Q: What surface of the target does this binder cover? The target is 50S ribosomal protein L24 from Candidatus Bathyarchaeota archaeon, and the binder is a 69-residue minibinder.

Target: MVNERHLAYKSSSVHLSRELRAKYGFRSLPVRTGDRVLIIRGDYKGVEGDVSRVDRNRGRIYVSGVYRENARGEQRLVPIPLNSVILVKIDEKDKWRQRIIERKRKAVKEASESGA

Starting binder: GEEEEEDVYTEADRRRDREIGEDLLRNFIERLQNRPSEEIKARMRRFMEIMGVDNEELVRRAERALEAA

The two are predicted to dock like this:
Amino acid sequence: MVNERHLAYKSSSVHLSRELRAKYGFRSLPVRTGDRVLIIRGDYKGVEGDVSRVDRNRGRIYVSGVYRENARGEQRLVPIPLNSVILVKIDEKDKWRQRIIERKRKAVKEASESGA
Amino acid sequence: GEEEEEDVYTEADRRRDREIGEDLLRNFIERLQNRPSEEIKARMRRFMEIMGVDNEELVRRAERALEAA
């Protein structure tokens, strides 16, 4: 059904926190820079931070303030798997992002109404 | 159809989220009890606000841990 790029985009989706789900009604959203996440697995479990970079091909994100020192003493952002985070704040500043959000809201609303 | 179902929050998702929230809150309680700090307390309170853990026994444990630390 979907081509490889479409599947890669969908695989960059991250689950919303309970608070965001109550507000928006859908379960997940493709993550982007400017969003805020909570890390739920790994060495950084419980850390909340802003998304500074997204690597959709590898399925990794980089969170501001989450660094690890390499062997040369340099601070490097830790790549965090997408399934190890949840969204806690969504950046809605641009129109393209707003359109995606509205489309997902309508899809969930229509599913609820057709089930009635 | 299928796109609408991918967006719908299911009972399986609700169960998964409950388990994640409870696991993280237990982790915060243990960390706070092992090494109290104002930073851990602040993160723990923030977490309870955004995740909405509804396990009453666990929330009471968390509140006691916050007060004791």

A: It covers a hydrophobic patch formed by target Leu38, Ile40, Ile86 and Val88, along with charged target residues including Arg18, Arg21, Arg27, Lys45 and Glu48. Two binder helices lie across the patch, and the binder's N-terminal loop reaches target Lys104. Every structure and outcome here is computed, not measured.

Q: If V8E and I50K go into the binder, is the complex more or less stable?

A: Less stable, by prediction, so the start remains the working design. Binder Val8 rests on target Val108, and binder Ile50 on target Val88. The variant cannot be placed reliably; charges may suit those nonpolar contacts poorly.

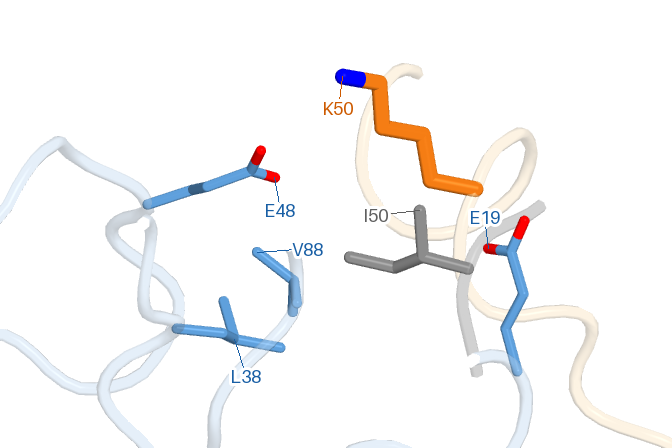
I50K near target Glu19, Leu38, Glu48 and Val88, with the old side chain gray, the new one orange and target residues blue. In every panel, a dashed line is a polar contact in that particular model; the discussion ignores those that don't recur across predictions.

Q: True or false: L24R with M51I changes binding very little.

A: False; predicted binding deteriorates sharply. Binder Leu24 lies against target Leu38, Ile40 and Lys45, and binder Met51 against target Leu38 and Ile86. No dependable pose emerges. Arginine would bring charge onto a hydrophobic patch beside a lysine, though either change could be responsible.

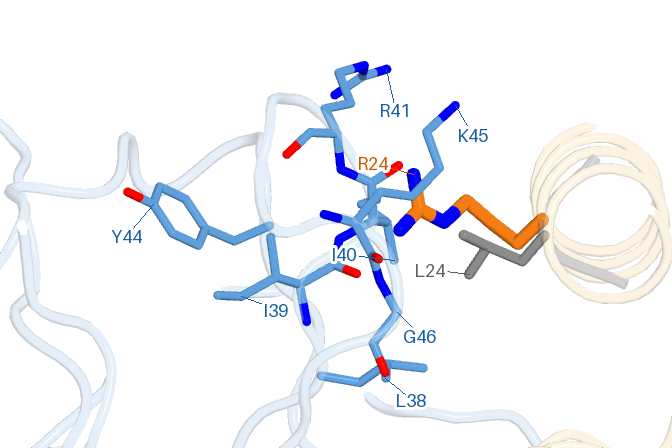
L24R laid onto the earlier pose, near target Leu38, Ile40 and Lys45.

Q: Is the effect of E2W, Y9F and R16S on affinity enhancing, neutral or detrimental?

A: Detrimental, as modelled. Binder Glu2 has no steady partner, but binder Tyr9 and Arg16 hydrogen-bond to target Arg21 and His15, respectively. Removing the tyrosine hydroxyl and shortening the arginine could cost both bonds, although the new arrangement is uncertain.

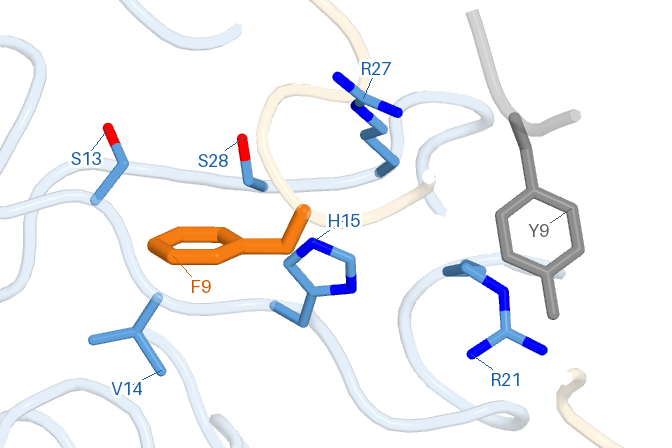
Y9F laid onto the earlier pose, near target His15, Arg21 and Arg27.

Q: What do E6N, R16T and D54T do to affinity?

A: They reduce predicted affinity and leave the pose unresolved. Binder Glu6 bonds to target Arg27 through its backbone, which asparagine could also do. The threonines seem likelier causes: one may fall short of target His15, and the other removes the charge pairing binder Asp54 with target Arg18.

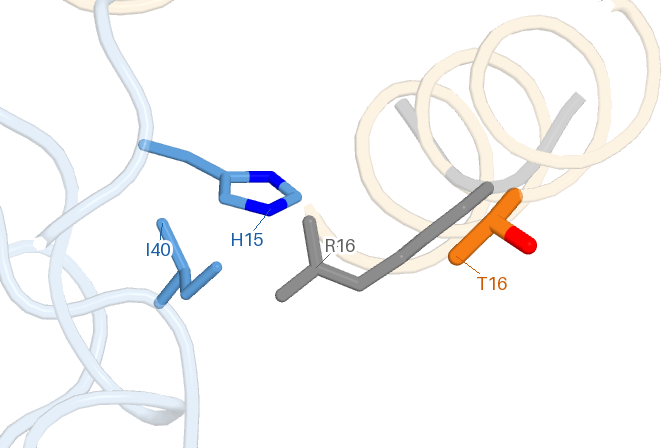
R16T near target His15 and Ile40.

Q: What is your best estimate: do D13Q and F28K strengthen, weaken or preserve binding?

A: They weaken it greatly, by the computed estimate. In the binder's first helix, Asp13 forms a salt bridge with target Arg27, and Phe28 lies over target Gly46. The new contacts are unknown, but glutamine lacks the charge and lysine the flat ring that those interactions probably use.

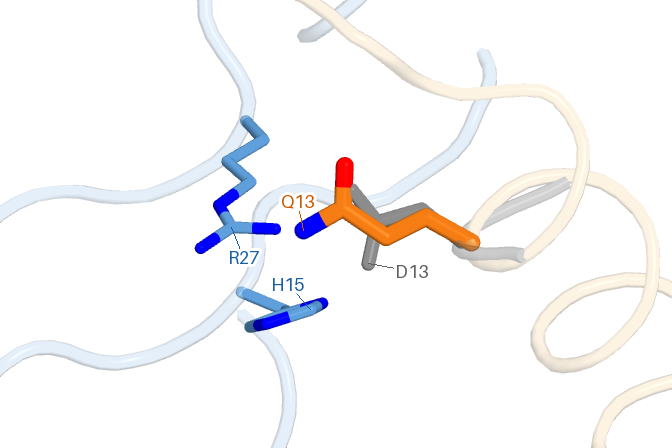
D13Q laid onto the earlier pose, near target His15 and Arg27.

Q: How's binding affected by N27Y and M51F?

A: Positively, in the prediction, and this becomes the working design. Binder Tyr27 sits against target Lys45, as the asparagine does, perhaps offering it a broader surface. Binder Phe51 keeps target Ile86 but gives up target Leu38, which binder Ile50 now reaches. Binder Arg31 loses its hydrogen bond to the backbone of target Lys45. Neither change can take the credit alone.

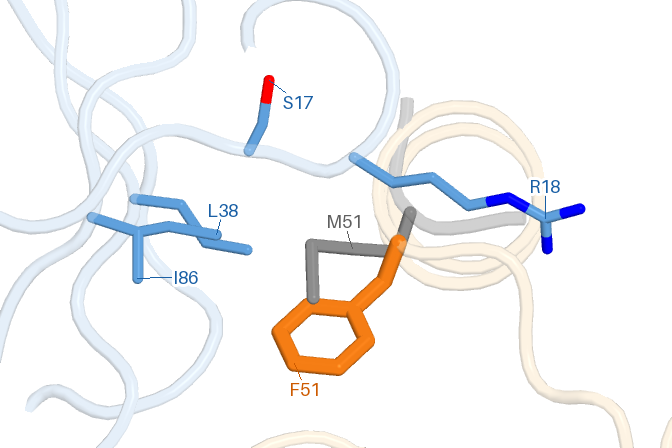
M51F near target Ser17, Arg18, Leu38 and Ile86.

Q: With G1L, V8F and R46F, is the complex more or less stable?

A: Much less stable, as computed, with no trustworthy placement. Binder Gly1 has no regular contact. Phenylalanine cannot keep the salt bridge from binder Arg46 to target Glu48, and a ring replacing binder Val8 may crowd target Val108.

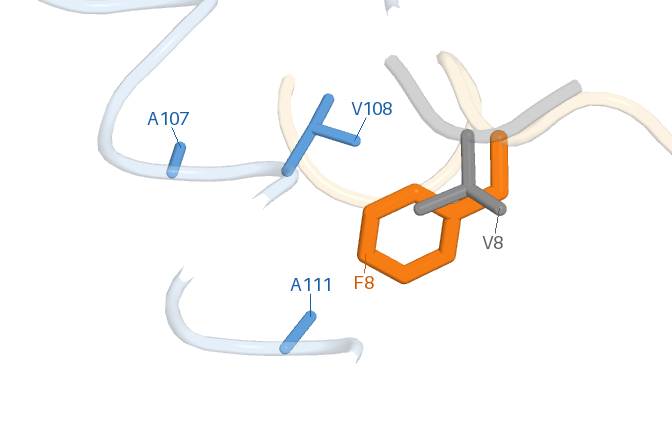
V8F near target Ala107, Val108 and Ala111.

Q: True or false: E4K, F51M and G52P change binding very little.

A: False; predicted binding improves, and all three are carried forward. Binder position 4 has no steady contact before or after. The restored binder Met51 touches target Ser17 and Arg18 as well as Ile86. Binder Pro52 keeps glycine's backbone hydrogen bond to target Arg18 and adds packing against it, while binder Ile50 gains a backbone bond with target Glu19. Proline may stiffen this loop in a useful shape. The gain comes despite binder Tyr9 and Asp17 losing their polar links to target Arg21.

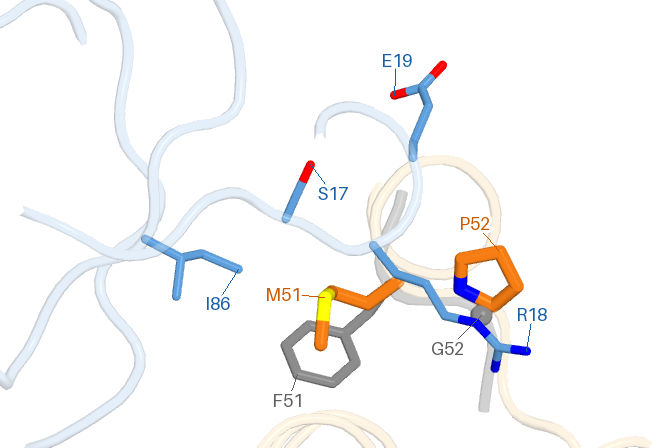
F51M and G52P near target Ser17, Arg18, Glu19 and Ile86.

Q: How would you classify E6R with R43I: enhancing, neutral or detrimental?

A: Strongly detrimental to predicted affinity. Binder Glu6 now pairs with target Lys10, so arginine could turn attraction into repulsion. Binder Arg43 only grazes target Gly46 and Val47. Without a reliable pose, this reading is tentative.

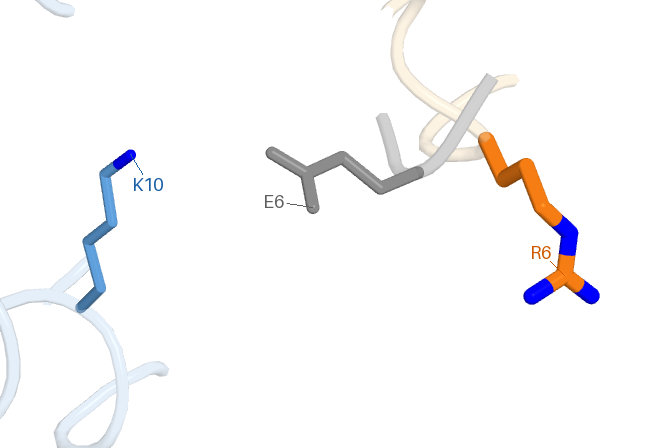
E6R near target Lys10.

Q: What do Y27F, R43E and P52S do to affinity?

A: They reduce it greatly, as modelled. Binder Phe27 still meets target Lys45, and binder Glu43 has no steady partner. Binder Ser52 makes backbone bonds to target Arg18 and Glu19 but lacks proline's packing. Nearby, binder Ile50 loses its backbone bonds to both residues and its contact with target Leu38, suggesting a poorly seated loop.

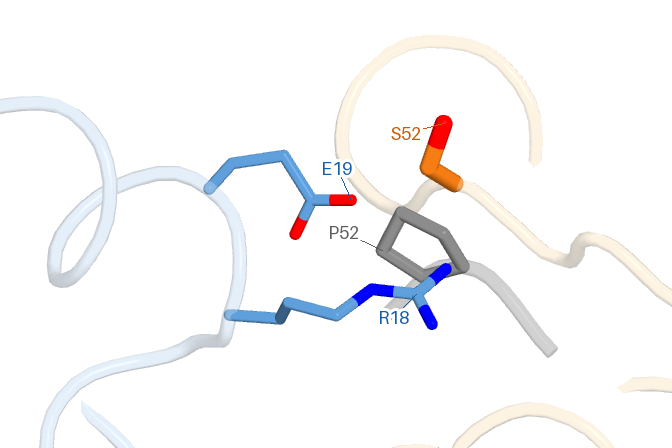
P52S near target Arg18 and Glu19.

Q: By your estimate, do D13W and L24Y strengthen, weaken or preserve binding?

A: They weaken predicted binding severely, and no clear pose remains. Tryptophan cannot replace the salt bridge from binder Asp13 to target Arg27, and tyrosine may be too bulky where binder Leu24 fits against target Ile40 and Lys45.

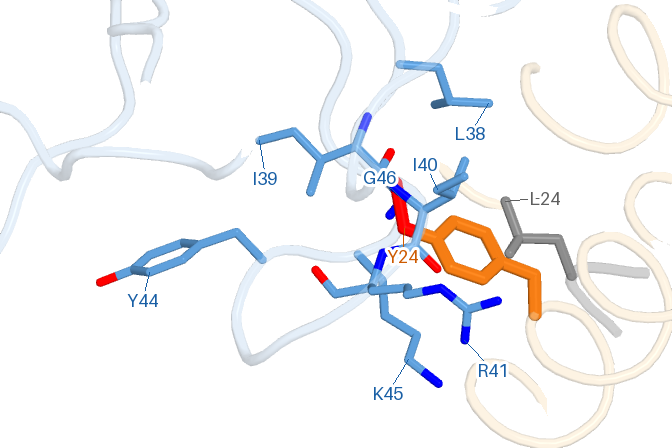
L24Y near target Leu38, Ile40 and Lys45.

Q: How's binding affected by D7Q, I20V and I50F?

A: Very negatively, by prediction. Binder Asp7 has a backbone bond with target Arg27 and a salt bridge with target Lys104; glutamine instead rests on target Ser112. Binder Val20 retains target Ile40. Binder Phe50 keeps its backbone bonds and target Val88, but trades target Leu38 for Glu48. Both the lost loop anchor and the altered packing may matter.

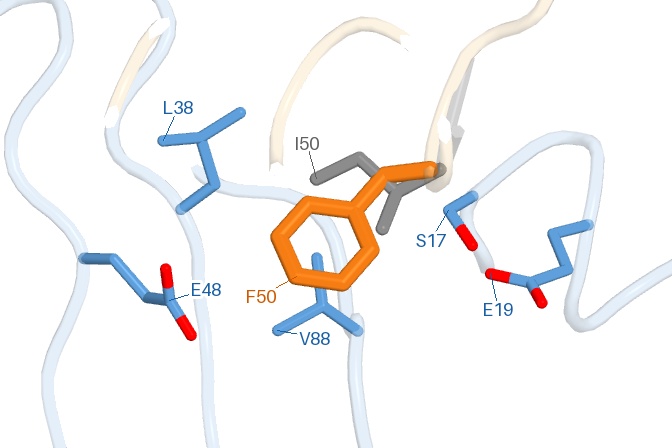
I50F near target Glu19, Leu38, Glu48 and Val88.

Q: If E49K and I50K go in, is the complex more or less stable?

A: It is predicted to be far less stable. Binder position 49 only brushes target Glu19 either way. Binder Lys50 gains a salt bridge with target Glu48, but loses target Leu38 and the backbone bond with target Arg18. A new charge pair apparently does not make up for isoleucine's fit.

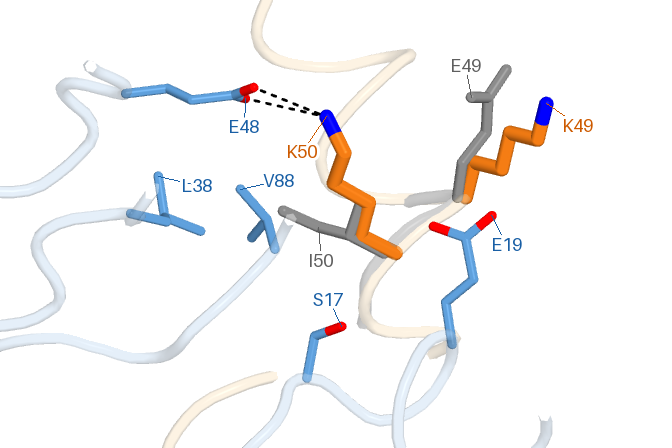
I50K and E49K near target Glu19, Leu38, Glu48 and Val88.

Q: True or false: D7E, V8E and E49R change binding very little.

A: False; computed binding deteriorates. Binder Glu7 keeps aspartate's charge yet loses target Arg27 and Lys104, so side-chain length may matter here. Binder Glu8 and Arg49 lose what are only faint contacts. Binder Ile50 also lets go of target Arg18 and Leu38.

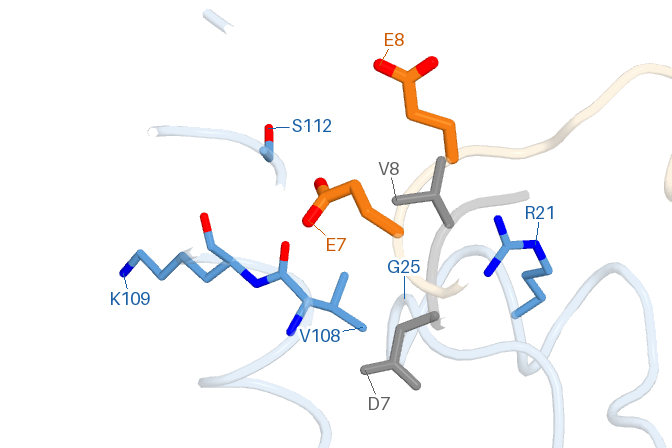
D7E and V8E near target Arg21, Val108 and Ser112, with the old binder laid onto the new pose.

Q: Are V8E, Y9E and E49R enhancing, neutral or detrimental?

A: Highly detrimental to modelled affinity, and the binder shifts. Binder Tyr9 leans on target Arg21, whereas glutamate there pairs with target Arg27; binder Glu8 and Arg49 have no steady partners. Binder Asp17 regains its salt bridge with target Arg21, but binder Asp7 loses target Arg27 and Lys104, which may outweigh the new pairs.

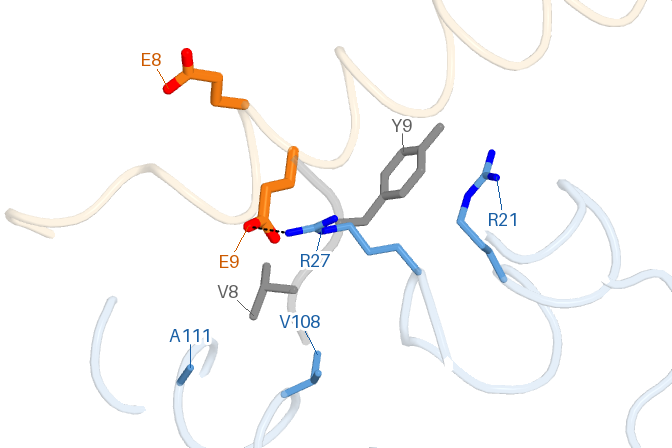
Y9E and V8E near target Arg21, Arg27, Val108 and Ala111.

Q: What do T10Q, E49R and P52D do to affinity?

A: They reduce expected affinity sharply, leaving the placement in doubt. Binder Thr10 and Glu49 have little or no target contact. Losing binder Pro52 against target Arg18 is a plausible cause, even though aspartate might seem a natural partner for arginine.

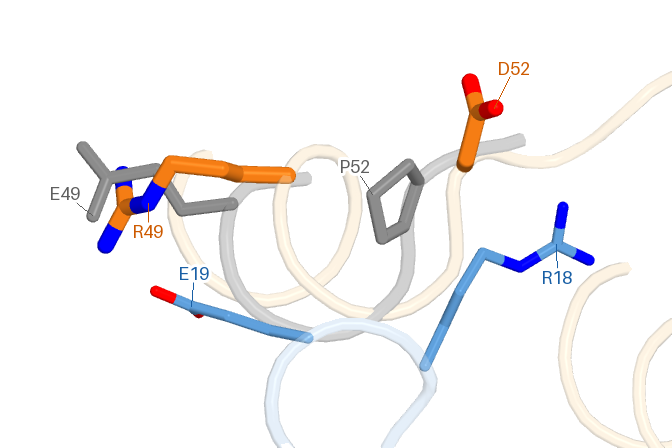
P52D and E49R near target Arg18 and Glu19.

Q: Would you estimate that E5R, L24M and E49Q strengthen, weaken or preserve binding?

A: They strengthen it, by prediction, and all three join the working design. Binder Arg5 gives up glutamate's contact with target Ala111, and binder Gln49 still only skims target Glu19. Binder Met24 meets target Ile40 and Lys45, as leucine does. Elsewhere, binder Tyr27 gains a hydrogen bond to the backbone of target Lys45, and binder Asp17 reaches target Arg18. Flexible methionine may let the helix settle, but the changed residues' own contacts do not explain the gain.

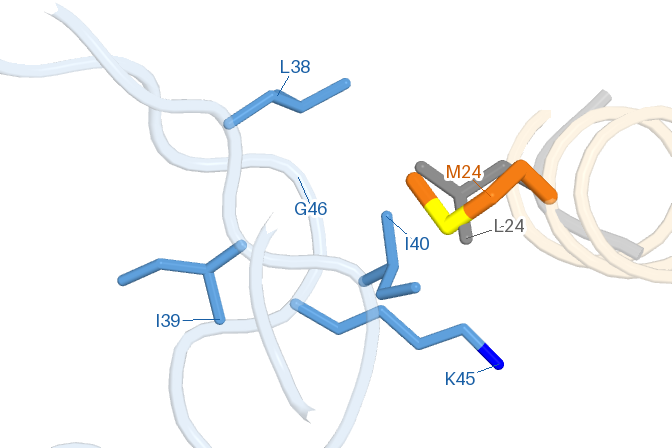
L24M near target Leu38, Ile40 and Lys45.

Q: How's binding affected by Y9M, R46K and F47Y?

A: Very negatively, as computed, so the working design stands. Binder Met9 keeps target Arg21 and adds target Arg27, binder Lys46 keeps the salt bridge with target Glu48, and binder Tyr47 stays on target Leu38. Binder Ile50 loses that leucine, but other contacts appear, so the size of the drop is not well explained.

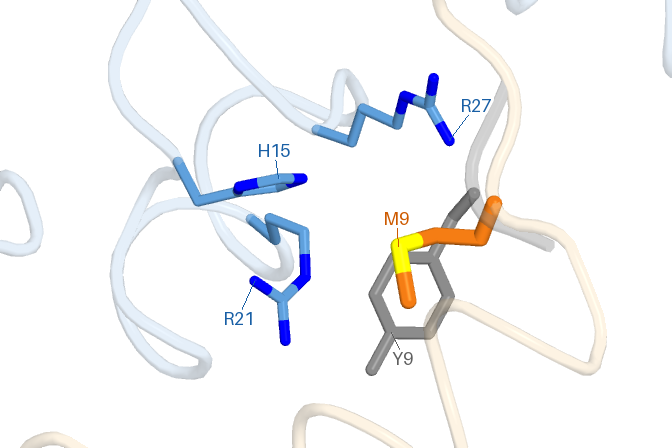
Y9M near target His15, Arg21 and Arg27.

Q: Which design is best overall?

A: The one carrying E4K, E5R, L24M, N27Y, E49Q and G52P. Its predicted binding is far better than the start's, and its interface is modelled with confidence.

Its sequence: GEEKREDVYTEADRRRDREIGEDMLRYFIERLQNRPSEEIKARMRRFMQIMPVDNEELVRRAERALEAA

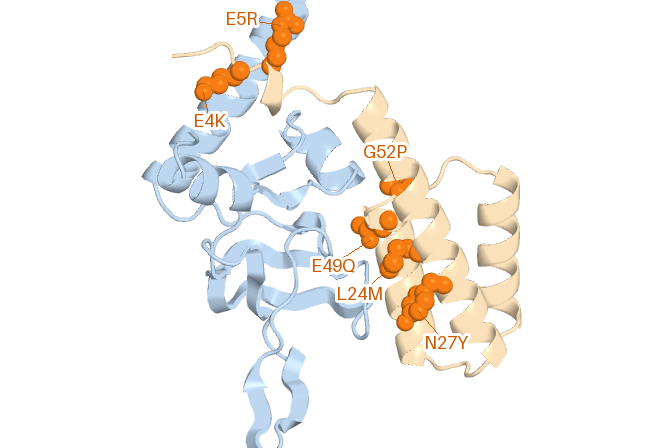
The whole final complex, with the target pale blue, the binder pale orange and side chains that differ from the start as orange spheres.

Q: What does this target want from a binder?

A: The predictions favor nonpolar side chains over target Leu38, Ile40, Ile86 and Val88, supplied by binder Ile20, Met24, Phe47, Ile50 and Met51. Beside these, they favor binder Tyr27 against target Lys45 and binder Pro52 against target Arg18, with binder Ile50 bonding backbone to backbone with target Arg18 and Glu19.

Around the patch, they favor complementary charges: binder Asp7, Asp13, Asp23 and Asp54 face target Lys104, Arg27, Lys45 and Arg18, respectively, and binder Arg46 faces target Glu48. Keeping binder Tyr9 on target Arg21 and binder Arg16 on target His15 is also favored.

In the binder, the predictions argue against charged or aromatic residues at 24 and 50, replacing Asp7, Val8 or Asp13, and serine or aspartate at 52. Because the changes come in groups, each preference is an inference, but designs that gain a salt bridge while losing established packing and backbone bonds fare poorly.